Researcher: The target is a MarR family winged helix-turn-helix transcriptional regulator from Akkermansia muciniphila: MSKESVNIHVNNYCQLRDKQYAVYTEYARKHGLTTKELFILDIIYFAQDGCTQAGICERLSATKQTVSAAIKKFWKLGYLSFEESKTDRRIRLIRFTAAGKEYVERIIPLPRRRKTTPWRN

The starting design is a nanobody: EVQLQASGGGLVQAGGSLRLSCAASGSTDDIFAMAWYRQSPGKERELVAKSDIVGTSYADSVKGRFTISNDAAKNTVDLQMNSLKPEDTAVYYCNAEFFDDDDVEYGWSSVWGQGTQVTVSS

Folding the sequences together gives this model.
């Protein structure tokens, strides 16, 4: 593959990535969310065994302040609960409440909700 | 800052009742769970009852006799203790778990109230 051909592929990928992000941003705005908040809800929804703030930060390369603020917001709305880890009592696993699951399922499309957790790691 | 004030302990005869109350003050908007623990002489502190957004839970030894109630608007948690037994004699402590942005590793912390003595005579 020539150097010119590789550069064209990289440019096309970056443009597609930017368009995809804009779609997610508009979708998040329609639901009263930031794009980061939408992604945080998505991670929590597909985390079958629960997830931690640190895991969300790592997955999204997001600041602790950004993730913490979103977690507090959704907890304050009654959507999140915390379960003590069986192996380390200092760890809290984030889960949806029944109300939170109903809320997020109105946002996440049916085909994605029916799949097993494709982003499990 | 979160501070806890516990009250309601005392001396009661077996079969009697007491009500403990715990009030949180300070940065109370960040509290996500409140609980009662107790410690008898020579034993480790044990969870008695806990209240959070999903509901309440109890130690097996107090189920059916103790009731925890939470007023989220006032950030208080009360423990109604009925059918008290001598083995319920302990120092009772309230506990609050809260979001802590300064805790880099976990993002949460807890605080303890002062103990209140409950003594159940036979």
């Amino acid at each position: 593959m020539s150097k010119e051909s590789v550069n064209i592929h990289v440019n096309n990928y970056c443009q597609l990535r930017d368009k995809q992000y804009a779609v997610y941003t508009e979708y998040a705005r329609k639901h009263g969310l930031t794009t980061k908040e939408l992604f945080i809800l998505d991670i929590i929804y597909f985390a079958q065994d629960g997830c931690t703030q640190a895991g969300i930060c790592e997955r999204l390369s997001a600041t602790k302040q950004t993730v913490s603020a979103a977690i507090k917001k959704f907890w304050k709305l009654g959507y999140l609960s915390f379960e003590e880890s069986k192996t380390d009592r200092r760890i809290r696993l984030i889960r949806f409440t029944a109300a939170g699951k109903e809320y997020v399922e109105r946002i996440i499309p049916l085909p994605r909700r029916r799949k097993t957790t494709p982003w499990r790691n | 800052e979160v501070q806890l004030q516990a009250s309601g302990g005392g001396l009661v005869q077996a079969g009697g009742s007491l009500r403990l109350s715990c009030a949180a003050s300070g940065s109370t908007d960040d509290i996500f769970a409140m609980a009662w623990y107790r410690q008898s002489p020579g034993k480790e502190r044990e969870l008695v009852a806990k209240s959070d957004i999903v509901g309440t839970s109890y130690a097996d030894s107090v189920k059916g006799r103790f009731t925890i109630s939470n007023d989220a608007a006032k950030n208080t948690v009360d423990l109604q203790m009925n059918s008290l037994k001598p083995e319920d004699t302990a120092v009772y402590y309230c506990n609050a778990e809260f979001f802590d942005d300064d805790d880099v590793e976990y993002g949460w912390s807890s605080v303890w109230g002062q103990g209140t003595q409950v003594t159940v005579s036979s």

How does it sit?

Modeller: Mostly through CDR3. Numbering each chain sequentially, without an antibody scheme, binder F99 rests against target K72, W75 and F82, Y106 against R90 and I91, and W108 against R90 and R92. Binder E97, D101 and D103 form salt bridges with target R92, K72 and R90, respectively. F32 in CDR1 and I53 in CDR2 add packing. All structures and binding changes here are computed predictions, unconfirmed by measurement.

Researcher: The first trial is E97G, at the glutamate paired with target R92. Does it compromise binding?

Modeller: Yes, severely, in the prediction. No reliable pose emerges. Glycine cannot form the salt bridge and may also loosen the base of CDR3.

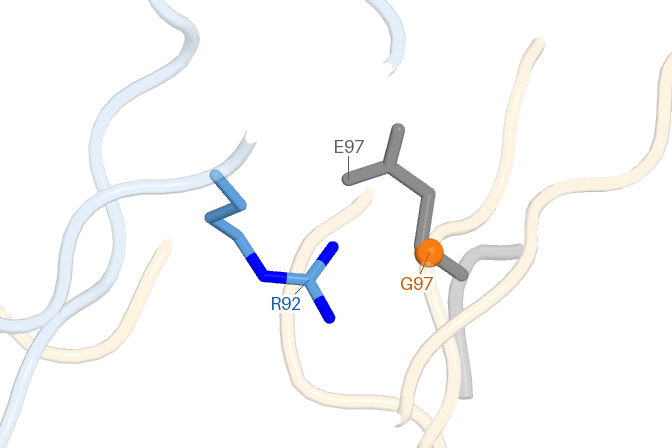
E97G beside target R92, with the old side chain in gray, the new in orange and the target in blue. Each close-up shows one of several predicted models, with close polar atoms joined by dashes; the discussion ignores those that don't recur across predictions.

Researcher: Binder I53 lies against target G78 and S81. Is I53F an upgrade or a downgrade?

Modeller: A large predicted downgrade, with no dependable pose. A rigid ring may be too bulky where this target loop meets the strand.

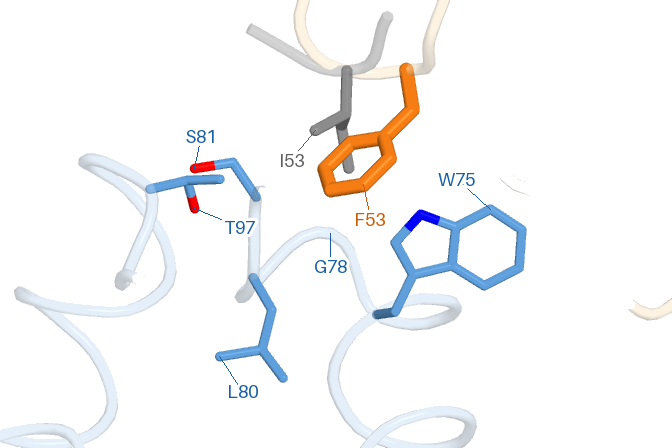
I53F among target W75, G78, L80, S81 and T97.

Researcher: I53R changes the same position, together with I31V in CDR1, where isoleucine grazes target W75. What is the expected outcome?

Modeller: Probably improved binding, and both substitutions carry forward. R53 packs against target W75 and K76 and hydrogen-bonds to their backbone, while binder D30 gains a salt bridge to target K72. V31 still only grazes W75. Arginine suits exposed carbonyls near a helix end, though this trial cannot separate the two substitutions.

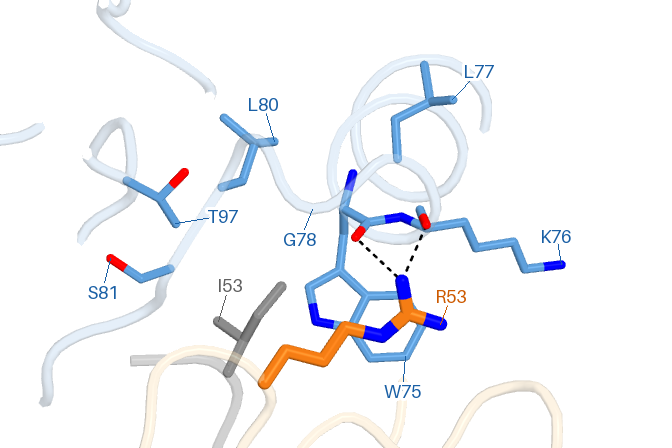
I53R with target W75, K76, G78 and their neighbours.

Researcher: Binder W108 lies on target R90 and R92 and hydrogen-bonds to the R90 backbone. Which way does W108F move binding?

Modeller: Neither way, as modelled, so tryptophan stays. Phenylalanine lacks the ring NH for that bond, but it packs against target F82 and R92, and binder Y106 gains a hydrogen bond to R90, which may compensate.

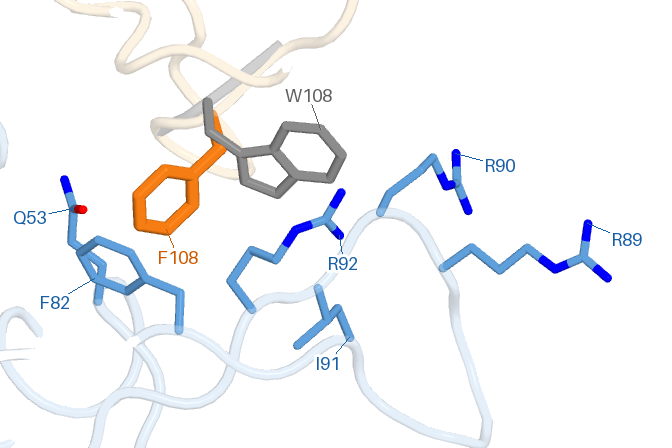
W108F near target F82, R90, I91 and R92.

Researcher: Binder D30 pairs with target K72, and F99 contacts K72, W75 and F82. With D30G and F99E, would the binder hold more firmly?

Modeller: No, far less firmly by prediction, and its placement becomes uncertain. Putting a carboxylate against two aromatic rings is probably costly, but losing the salt bridge could matter too.

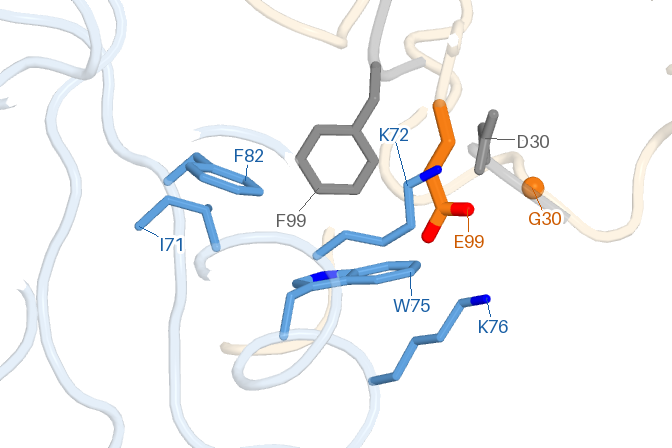
F99E and D30G with target I71, K72, W75, K76 and F82.

Researcher: V54 in CDR2 touches target S81. Does V54R compromise binding relative to the best design so far?

Modeller: No, it is a large predicted improvement, and it is kept. R54 hydrogen-bonds to the backbone of target F82 and lies along F82 and E83. Binder R53 trades target K76 for the L80 backbone and S81, while binder D30 picks up a salt bridge to K76. The longer side chain probably anchors CDR2 to the strand, with a charge that suits nearby E83.

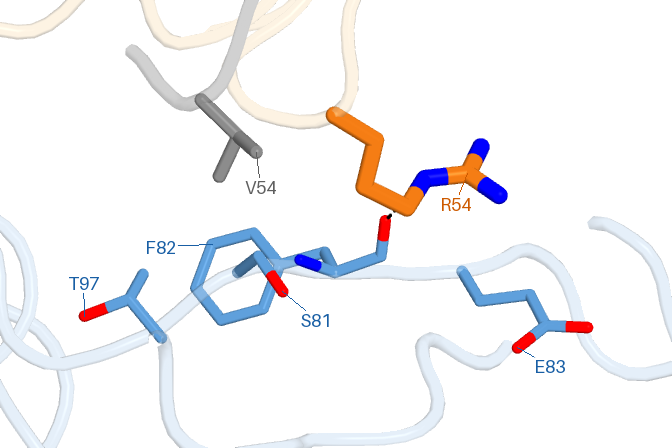
V54R beside target S81, F82, E83 and T97.

Researcher: G107 in CDR3 only brushes target Q53 and S68. Is G107S an upgrade or a downgrade?

Modeller: A sideways move in the prediction, so it is not adopted here. The serine hydrogen-bonds to target Q53, and the backbone of binder V104 to target K64, but binder Y106 leaves target I91. These changes may cancel.

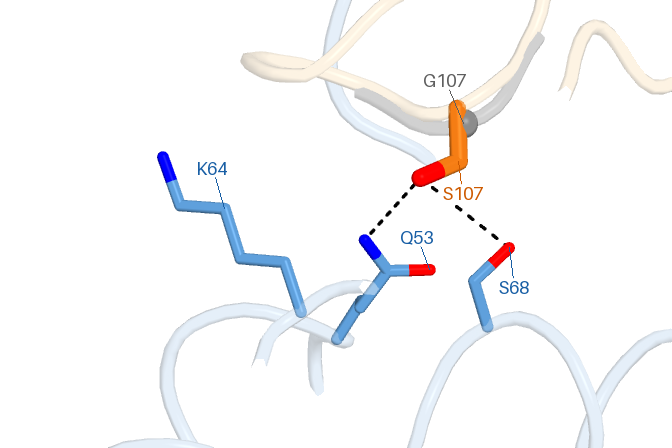
G107S with target Q53, K64 and S68.

Researcher: E105 in CDR3 has a glancing contact with target K64. What should we expect from E105Q?

Modeller: Probably unchanged binding, and glutamate stays. Glutamine finds no lasting contact, suggesting that this charge contributes little.

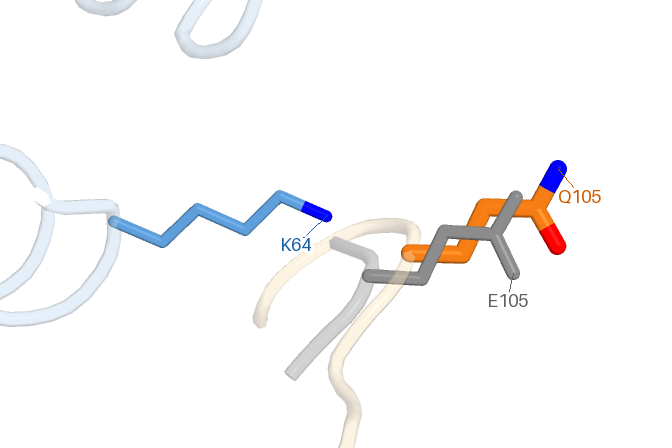
E105Q near target K64.

Researcher: Binder R53 now bonds to the backbone of target W75 and L80 and packs against W75, G78, S81 and T97. Binder V104 skims target K64. Which direction does binding take with R53I plus V104P?

Modeller: Sharply downward, as computed. I53 keeps only the G78 and S81 packing, and binder D30 loses target K76. The P104 backbone bonds to K64, and binder D101 to target S68. Losing arginine's hydrogen bonds is a plausible cause, though proline may contribute.

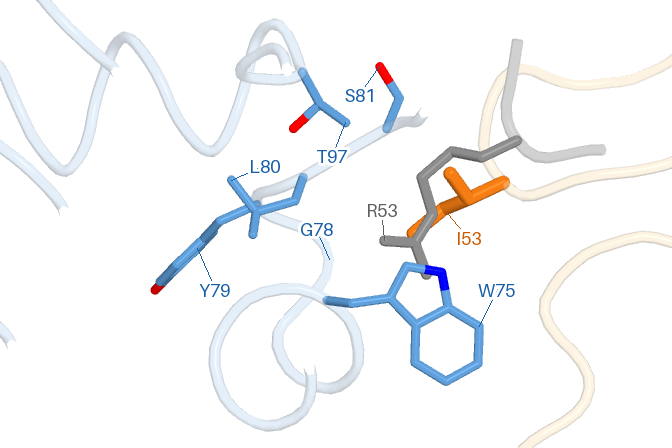
R53I among target W75, G78, L80, S81 and T97.

Researcher: Would F99I alone, replacing the ring against target K72, W75 and F82, give a firmer hold?

Modeller: No, a much weaker one is predicted. Isoleucine touches the same three residues, but the binder shifts. CDR3 gains polar contacts with target Q53, K64 and S68, while W108 loses its grip on target R90. A branched side chain probably cannot seat the loop as the flat ring does.

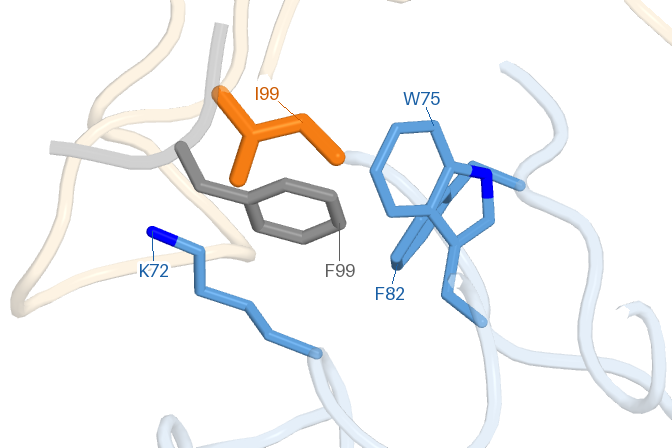
F99I against target K72, W75 and F82.

Researcher: F99V replaces that same ring, alongside D29E in CDR1, where aspartate scarcely reaches target W75 and K76. Does the pair compromise binding?

Modeller: Yes, heavily, in the prediction, leaving no trustworthy pose. Valine may be too small for the aromatic patch, although D29E could share responsibility.

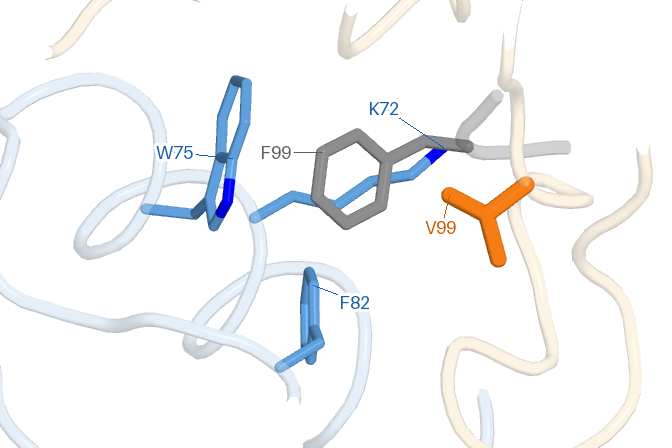
F99V with target K72, W75 and F82.

Researcher: W108F returns, now with R54 present. The tryptophan still contacts target R92 and R90, including its backbone. Upgrade or downgrade?

Modeller: A predicted downgrade this time. F108 packs against both arginines but loses the hydrogen bond. The binder's V104 backbone gains one to target K64, yet the earlier new bond from Y106 to R90 does not appear, which may explain the difference.

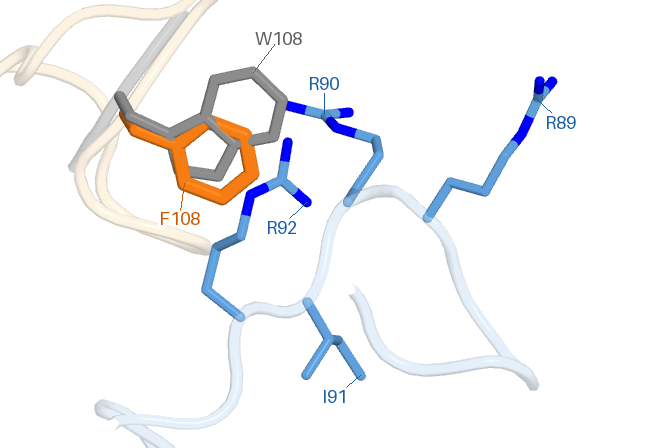
W108F beside target R89, R90, I91 and R92.

Researcher: What is expected from R53I with F99L, changing the arginine bonded to target W75 and L80 and the ring on K72, W75 and F82?

Modeller: Probably greatly diminished binding. L99 keeps the same neighbours, but I53 offers only packing. Binder R54 gains a salt bridge to target E83 while losing its bond to the F82 backbone. Lost backbone bonds, leucine's shape or both could be responsible.

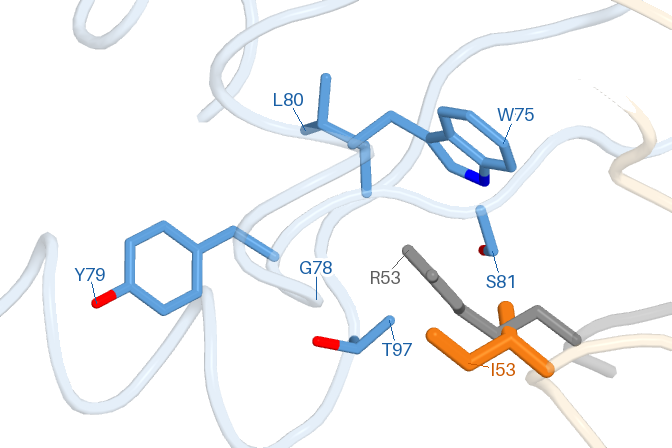
R53I near target W75, G78, L80, S81 and T97.

Researcher: And which direction for R53P alone, at that same arginine?

Modeller: Steeply downward, by prediction. Proline touches only target W75. Binder R54 loses its F82 backbone bond and E83 packing, and binder D30 loses target K76. Proline cannot donate hydrogen bonds and may distort CDR2, so R53 seems to support the surrounding contacts too.

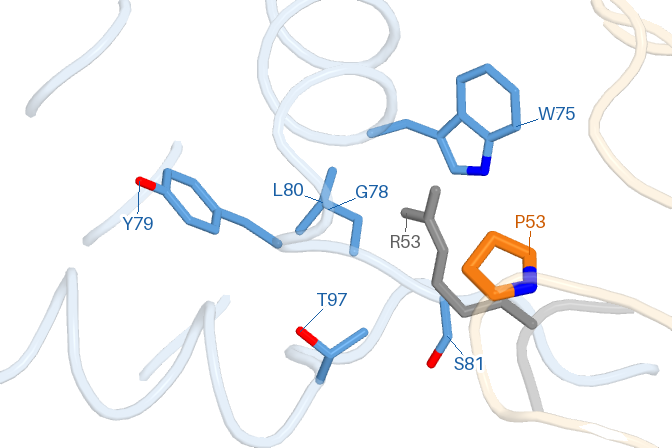
R53P among target W75, G78, L80, S81 and T97.

Researcher: Binder R54 and W108 bond to the backbone of target F82 and R90, respectively. Would R54Q with W108E hold more firmly?

Modeller: No, the modelled hold is far weaker, with no credible pose. Glutamate might seem suited to the target's arginines, but it gives up a broad packing surface, while glutamine lacks arginine's reach and charge. Either loss could dominate.

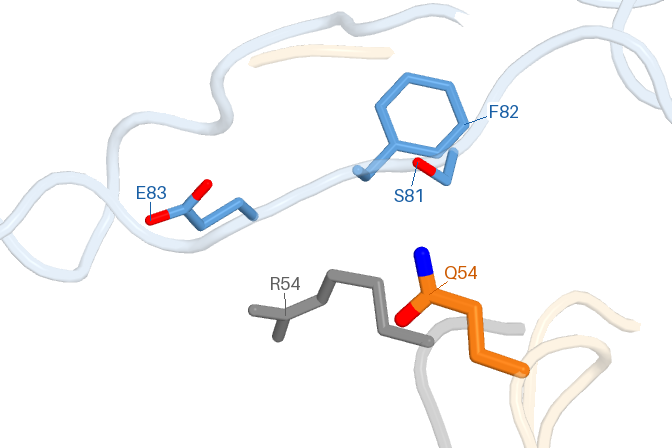
R54Q beside target S81, F82 and E83.

Researcher: F99W enlarges the ring facing target K72, W75 and F82. Does that compromise binding?

Modeller: Yes, greatly, as predicted. W99 keeps K72 and F82 but exchanges W75 for target I71. Together with F99I, this suggests that the site needs phenylalanine's particular size and shape.

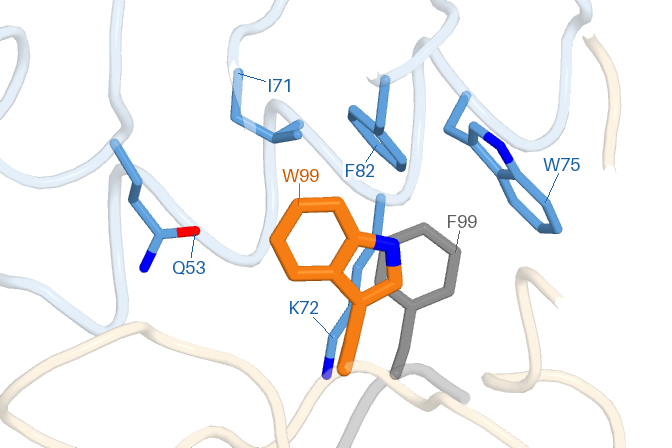
F99W with target Q53, I71, K72, W75 and F82.

Researcher: Binder V31 lightly touches target W75, as G107 does target Q53 and S68. Is V31I with G107S an upgrade or a downgrade?

Modeller: A predicted upgrade, and both are kept. S107 bonds to target Q53, the binder's V104 backbone bonds to target K64, and binder Y106 leaves target I91. G107S alone did all that with no net gain, so restoring I31 seems to matter, by itself or in combination. It still only grazes W75, so the contacts do not explain why.

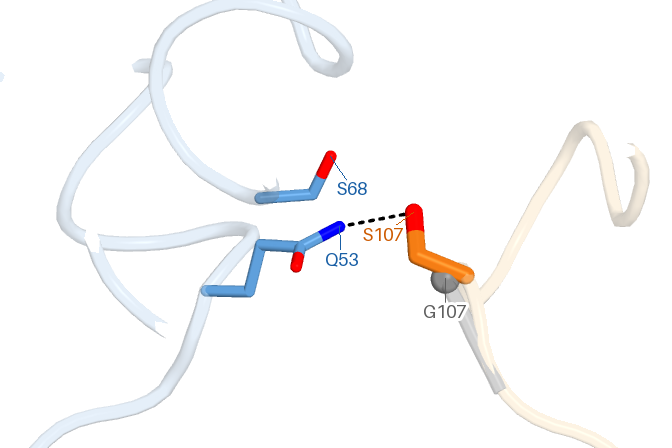
G107S near target Q53 and S68.

Researcher: Which design is best overall?

Modeller: The one carrying I53R, V54R and G107S, predicted to bind far better than the start, with a confidently modelled interface: EVQLQASGGGLVQAGGSLRLSCAASGSTDDIFAMAWYRQSPGKERELVAKSDRRGTSYADSVKGRFTISNDAAKNTVDLQMNSLKPEDTAVYYCNAEFFDDDDVEYSWSSVWGQGTQVTVSS

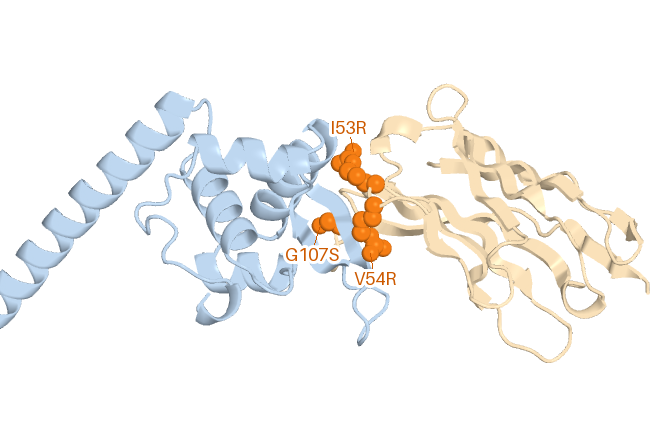
The whole final complex, with the target in pale blue, the binder in pale orange and the side chains that differ from the start as orange spheres.

Researcher: What does this target want from a binder?

Modeller: The predictions favor arginines at binder positions 53 and 54, donating hydrogen bonds to the backbone of target W75, L80 and F82. They favor phenylalanine at 99, sharing target W75 and F82 with binder F32, and tryptophan at 108, which both packs against target R90 and bonds to its backbone. Acidic binder residues meet the target's basic ones: E97 with R92, D30 with K72 and K76, D101 with K72, and D103 with R90, though only E97 is tested alone. Serine at 107 is favored alongside I31, and position 105 tolerates glutamine.

They argue against glycine at 97, phenylalanine or proline at 53, and isoleucine or tryptophan at 99. Every other replacement of F99 also fares poorly, though each comes paired with a second substitution.